Researcher: The target is a DsrH/TusB family sulfur metabolism protein from an unclassified Psychrosphaera, possibly just one domain of it: MTTTNSLHILFTSDQWNNVKQLLSSGDKVVFTQDAVYRLPTIKPIDNISFFARELDCSARHIRENEHFEMINDLQWVEFCESANNILSW

The starting binder is a nanobody, numbered sequentially rather than by an antibody scheme: QVQLVESGGGLVQAGGSLRLSCGASGTIISLYNVGWYRQASGKQRELVASILPSGTTHYADSVKGRFTISRDNAKNTVYLQMNSLKPEDTAVYYCKAFRIEPGSYYRYWGQGTQVTVSS

Structure prediction before any mutation:
Amino acid sequence: MTTTNSLHILFTSDQWNNVKQLLSSGDKVVFTQDAVYRLPTIKPIDNISFFARELDCSARHIRENEHFEMINDLQWVEFCESANNILSW
Amino acid sequence: QVQLVESGGGLVQAGGSLRLSCGASGTIISLYNVGWYRQASGKQRELVASILPSGTTHYADSVKGRFTISRDNAKNTVYLQMNSLKPEDTAVYYCKAFRIEPGSYYRYWGQGTQVTVSS
Repeated sequence: MTTTNSLHILFTSDQWNNVKQLLSSGDKVVFTQDAVYRLPTIKPIDNISFFARELDCSARHIRENEHFEMINDLQWVEFCESANNILSW
Repeated sequence: QVQLVESGGGLVQAGGSLRLSCGASGTIISLYNVGWYRQASGKQRELVASILPSGTTHYADSVKGRFTISRDNAKNTVYLQMNSLKPEDTAVYYCKAFRIEPGSYYRYWGQGTQVTVSS
């Protein structure tokens, strides 16, 4: 049985605690806009993948770390097109 | 109500050109990520080209150098210029627009336009 995973897209840093309550194993979280400010202190969560839009990180001087992957515009479109369920925060 | 309407499809000989149009009503198309997709008979739908609100464009490898996506904001329309057409380009072409905002996800499809490339 194939498990359907959700894509969570955050626009502000203050929604992270709400999103954490709804995560299921295999979900992806993409931090965008001001949400990227959460990333310097993000802690890994088992079986959850963290991403950030490269443009938003560059604009806000958010540096890479081992807990998330930056994605470019092509990857962003691919994530949105391949997701079975999208939750926008 | 938002609608996307494709036009410009038809029958063309290999090596020919067509320009597809995706006219939008009920919204401002430049706010959306807009893509052209195609589905050949018996095959999965595939992304051909996309244009982001910033104007940045992306293309599938199979069409790079032959197809060009563009947007005319004054006409609220996205175009796909298809040059050097091959029989393998035969498909129904769809435009899709999506936009993601805090708390909202908007997604719209056109009904499609047939492109047939004869040898």

Where do they meet?

Modeller: The binder's CDR3 lies against the target's Ile9, Phe11, Trp76, Cys80 and Ile86, and its backbone hydrogen-bonds to the target's strand residue Ser88. CDR2 meets the target's helical Asp73 and Leu74, while the binder's Tyr37 and Lys96 engage the target's Glu81. All structures here are computed, so every binding effect is a prediction, not a measurement.

Researcher: Each design is compared with the parent, the best so far, and substitutions always refer to the binder. What does N33Y/E101M/Y105M do?

Modeller: The predicted effect is neutral, so the parent stays. Tyr33 rests on the target's Val77, whereas Asn33 only grazes Trp76. Met105 keeps the contact with the target's Ile86, and Met101 keeps the Ser88 hydrogen bond, which uses its backbone. The binder's Ser104 adds another backbone bond to Ser88, without net benefit.

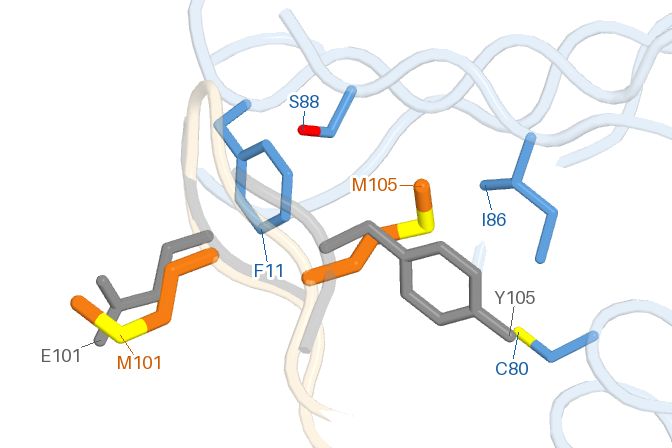
E101M/Y105M near the target's Phe11, Cys80, Ile86 and Ser88, with old side chains gray, new ones orange and target residues blue. In every panel, a dashed line is a polar contact in that particular model; the text goes by what most predictions agree on, which may be fewer bonds.

Researcher: And L52W/I100E/P102A?

Modeller: The calculation disfavors it and finds no reliable binding arrangement. In the parent, Leu52 touches the target's Asp73, Ile100 sits against Ile9, Phe11 and Trp76, and Pro102 meets Phe11. Placing a charge in that nonpolar patch is plausibly costly, but the substitutions cannot be separated.

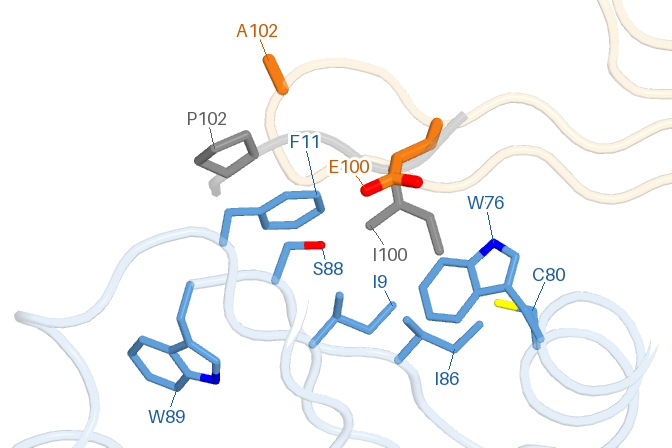
I100E/P102A near the target's Ile9, Phe11 and Trp76.

Researcher: What about H58K/F98K/E101L?

Modeller: The modelled interaction gets weaker, and the binder's placement becomes uncertain. The parent's His58 contacts the target's Asp73 and Leu74, Phe98 covers Cys80, and Glu101 bonds to Ser88 through its backbone. Losing the nonpolar cover on Cys80 is one possible cause.

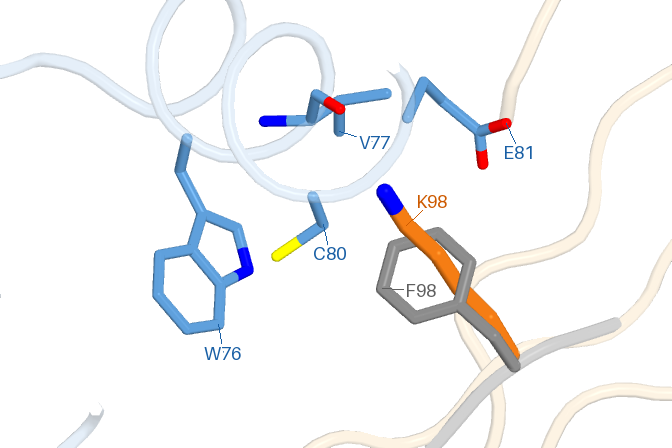
F98K laid onto the parent's pose, near the target's Trp76, Val77, Cys80 and Glu81.

Researcher: What does H58K do alone?

Modeller: The modelled interaction is essentially unchanged. Lys58 keeps the target's Leu74 and trades the Asp73 contact for a salt bridge with Glu78, apparently an even exchange. The preceding loss therefore probably involves F98K, E101L or both.

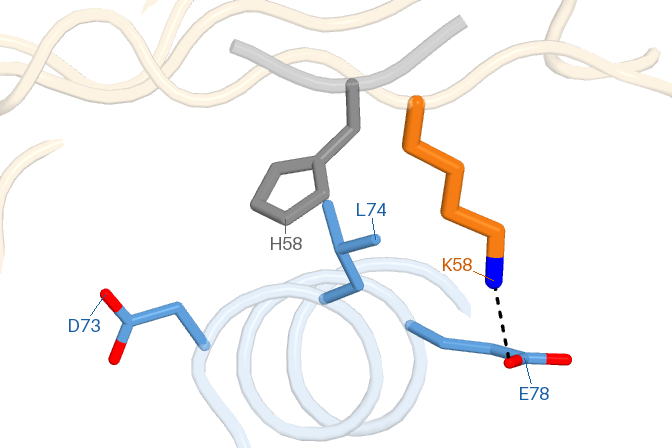
H58K beside the target's Asp73, Leu74 and Glu78.

Researcher: How does P102I fare?

Modeller: Its predicted effect is negative, with no dependable model of the complex. Pro102 touches the target's Phe11 and lies between the binder's Glu101 and Gly103, which both bond to Ser88. Isoleucine is also nonpolar, so proline's compact shape or its restraint on the backbone may be what matters.

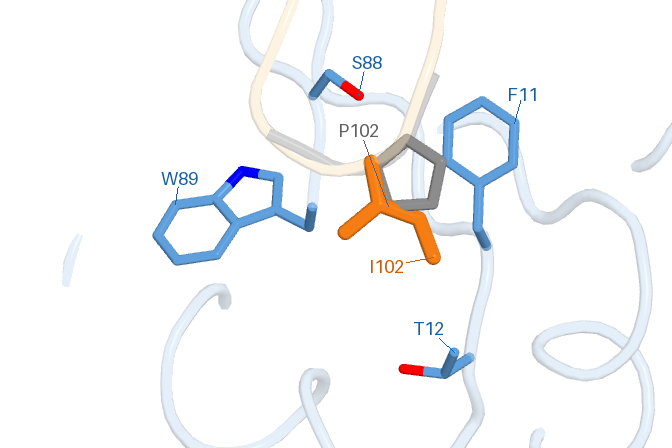
P102I beside the target's Phe11, Thr12, Ser88 and Trp89.

Researcher: And I100V?

Modeller: The calculation rates it level with the parent. Valine is one carbon shorter but still reaches the target's Ile9, Phe11 and Trp76, suggesting that either branched aliphatic residue fits.

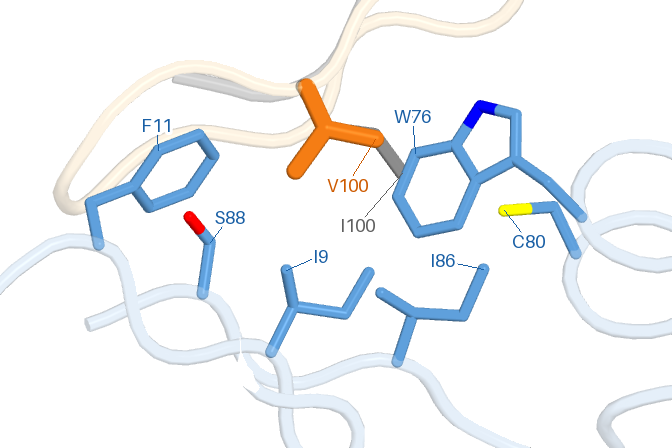
I100V beside the target's Ile9, Phe11 and Trp76.

Researcher: What happens with L52I/K96D/Y105R?

Modeller: The modelled interaction gets weaker, and no convincing arrangement emerges. The substitutions alter the residues meeting the target's Asp73, Glu81 and Ile86, respectively. K96D replaces the salt-bridge partner of Glu81 with a like charge, making it a reasonable but unproven suspect.

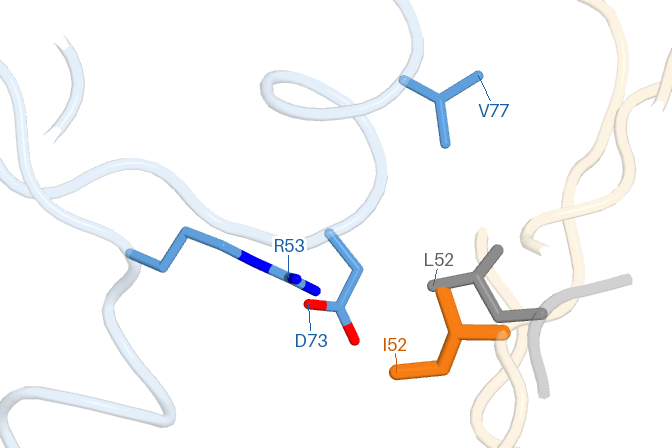
L52I near the target's Arg53, Asp73 and Val77.

Researcher: What about I100W?

Modeller: It is disfavored by the calculation, which cannot place the binder with confidence. Isoleucine and valine both fit against the target's Ile9, Phe11 and Trp76, so tryptophan's large, rigid ring system probably needs more room than this patch offers.

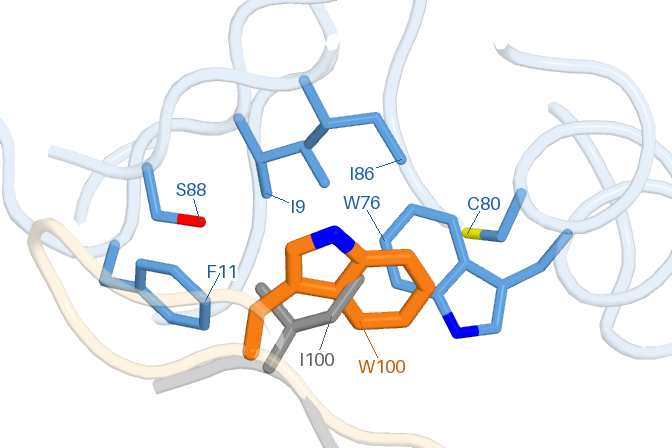
I100W beside the target's Ile9, Phe11 and Trp76.

Researcher: And Y105V?

Modeller: The predicted effect is positive, and this design becomes the parent. Val105 touches the target's Ile86 just as tyrosine does, so the contacts do not explain the gain. A compact, branched side chain may sit more easily there or favor an extended backbone.

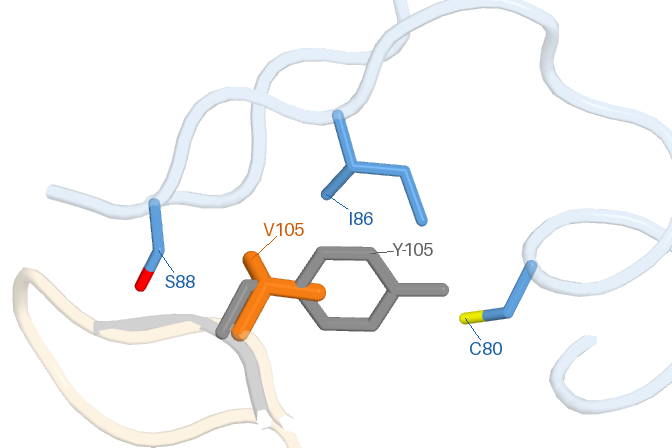
Y105V near the target's Cys80, Ile86 and Ser88.

Researcher: What does H58I do?

Modeller: The modelled interaction gets stronger, so Ile58 is carried forward with Val105. It retains histidine's contacts with the target's Asp73 and Leu74, and its aliphatic surface probably matches the leucine better. The gain comes even though the binder's Leu52 loses touch with Val77, and its Phe98 with Glu81.

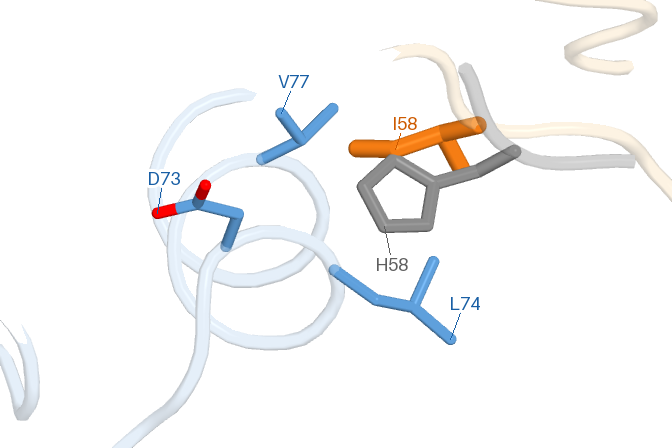
H58I beside the target's Asp73, Leu74 and Val77.

Researcher: How about N33W?

Modeller: The calculation disfavors it. Unlike Asn33, which skims the target's Trp76, Trp33 presses against Val77, Cys80 and Glu81. The binder's Phe98 gains Ile86, but its Ile100 loses both Cys80 and Ile86. The new bulk may displace useful CDR3 packing, so added contacts need not help.

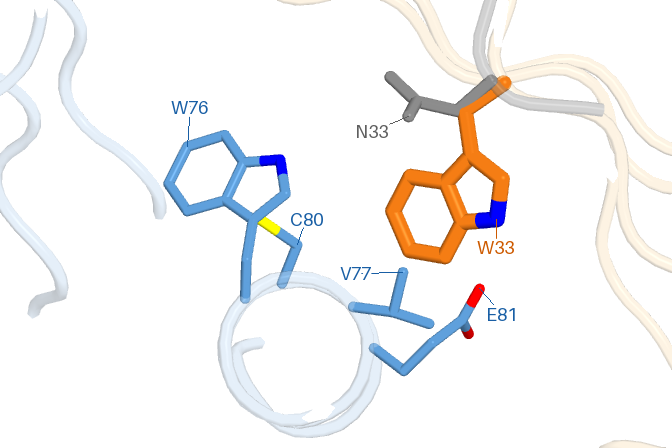
N33W beside the target's Trp76, Val77, Cys80 and Glu81.

Researcher: And F98L?

Modeller: The predicted effect is negligible, and the parent keeps Phe98. Leucine still covers the target's Cys80, although the binder's Ile100 loses contact with that residue. An aromatic ring seems unnecessary here.

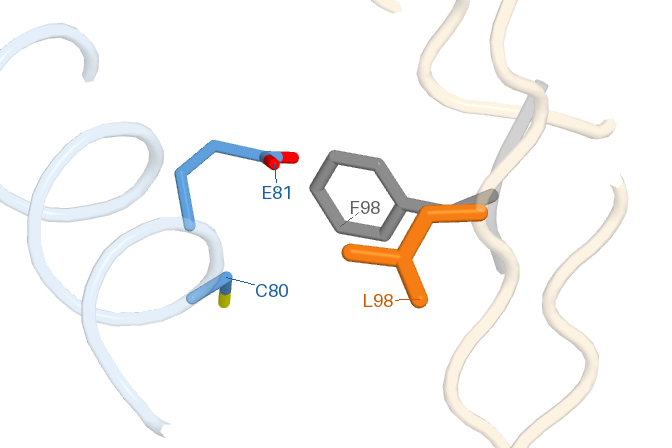
F98L beside the target's Cys80 and Glu81.

Researcher: What does Y59W change?

Modeller: The modelled interaction stays about the same. Neither side chain makes lasting contact with the target, which fits that result. The binder's Phe98 regains its contact with Glu81, to no evident advantage.

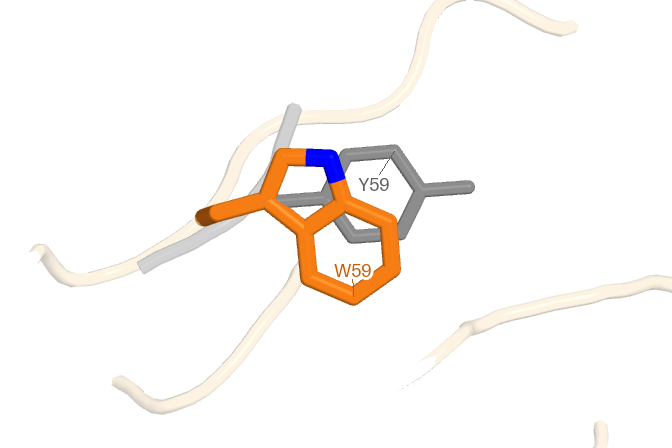
Y59W, with no target residue close enough to be drawn.

Researcher: What about F98D/P102R/S104N?

Modeller: The predicted effect is strongly negative. Asp98 gives up the Cys80 contact and puts a negative charge near the target's Glu81. Arg102 extends beyond Phe11 to the target's Thr12 and Trp89, while Asn104, like serine, only brushes Ser88. Charge repulsion and the loss of proline could both contribute.

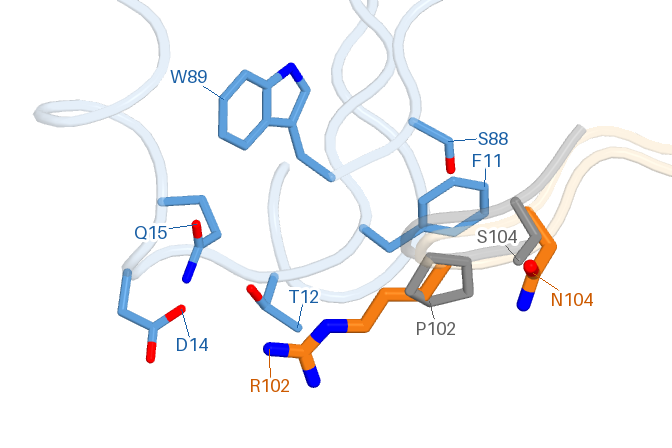
P102R/S104N near the target's Phe11, Thr12, Ser88 and Trp89.

Researcher: And I58F/S104L/R107D?

Modeller: The modelled interaction gets much weaker. Phe58 keeps the target's Leu74 but loses Asp73, Leu104 remains marginal at Ser88, and Asp107 drops arginine's light contacts with Cys80, Ala83 and Ile86. Elsewhere the binder's Leu52 regains Val77, but Ile100 loses Cys80 and Gly103 loses its bond to the Ser88 backbone. That suggests a disturbed CDR3, though no single substitution can be blamed.

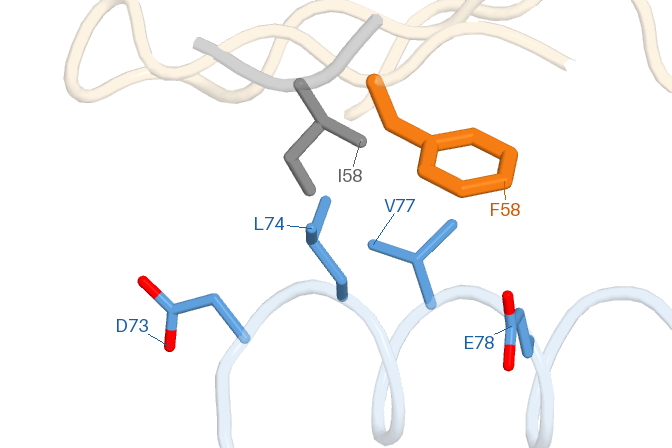
I58F beside the target's Asp73, Leu74, Val77 and Glu78.

Researcher: How does N33T/T56R/I58V fare?

Modeller: It is favored by the calculation and becomes the parent. Thr56 hardly reaches the target's Asp73, whereas Arg56 forms a salt bridge with it and lies against Leu55. Val58 preserves the Asp73 and Leu74 contacts, and residue 33 shifts its light touch from Trp76 to Val77. The binder's Leu47 and Ser50 now meet Val77, and Arg107 settles against Ile86, although Tyr37 loses its hydrogen bond to Glu81. The salt bridge is an appealing explanation, but the gain belongs to the combination.

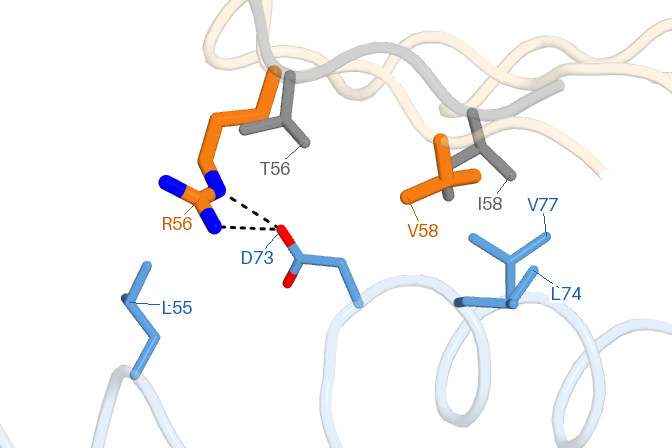
T56R/I58V near the target's Leu55, Asp73, Leu74 and Val77.

Researcher: And R56F?

Modeller: The calculation strongly disfavors it, so Arg56 stays. Phenylalanine touches the target's Asp73 but cannot pair with its charge, and the Leu55 contact disappears. The binder's Leu47, Ser50 and Phe98 all lose Val77, although Tyr37 recovers its bond to Glu81. Arginine's reach and charge probably help seat this side of the binder.

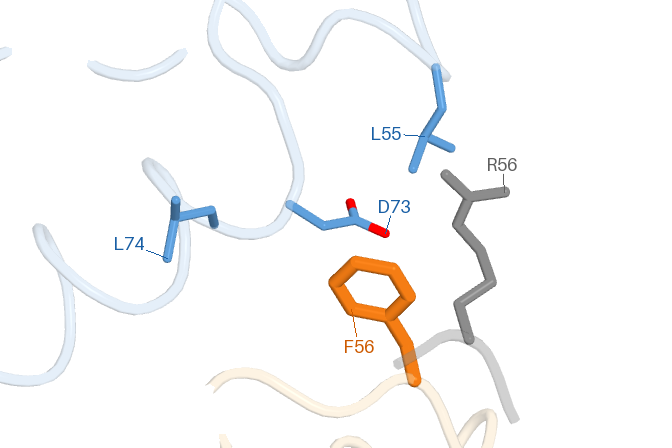
R56F beside the target's Leu55, Asp73 and Leu74.

Researcher: Which design is best overall?

Modeller: The one carrying N33T/T56R/H58V/Y105V relative to the start. Its predicted interaction is much stronger, though confidence in the modelled interface is only moderate. Its sequence is: QVQLVESGGGLVQAGGSLRLSCGASGTIISLYTVGWYRQASGKQRELVASILPSGRTVYADSVKGRFTISRDNAKNTVYLQMNSLKPEDTAVYYCKAFRIEPGSVYRYWGQGTQVTVSS

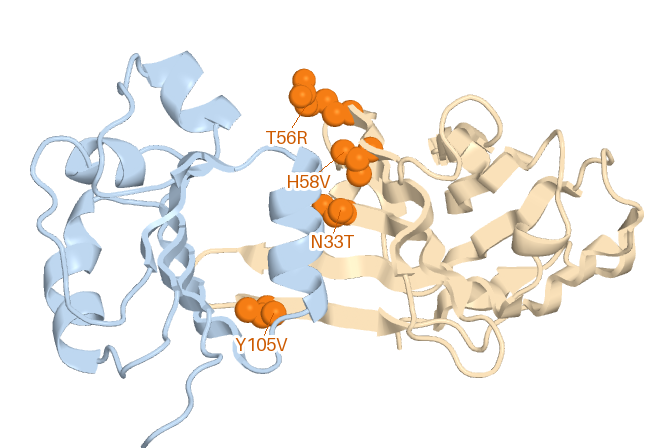
The final complex, with the target pale blue, the binder pale orange and side chains that differ from the start as orange spheres.

Researcher: What does this target want from a binder?

Modeller: The predictions favor modest nonpolar side chains on the target's hydrophobic surface: isoleucine or valine at binder position 100 against Ile9, Phe11 and Trp76, phenylalanine or leucine at 98 over Cys80, valine at 105 against Ile86, and isoleucine or valine at 58 against Leu74. They favor keeping Pro102, with the surrounding backbone bonded to the target's Ser88. Positive charges complement the target's acidic residues, with the binder's Arg56 pairing with Asp73, and its Lys96 and Arg45 with Glu81.

The calculations argue against tryptophan at binder positions 33 and 100, isoleucine at 102 and phenylalanine at 56. Acidic residues at 96, 98, 100 and 107 also look best avoided, although that evidence comes only from combined substitutions.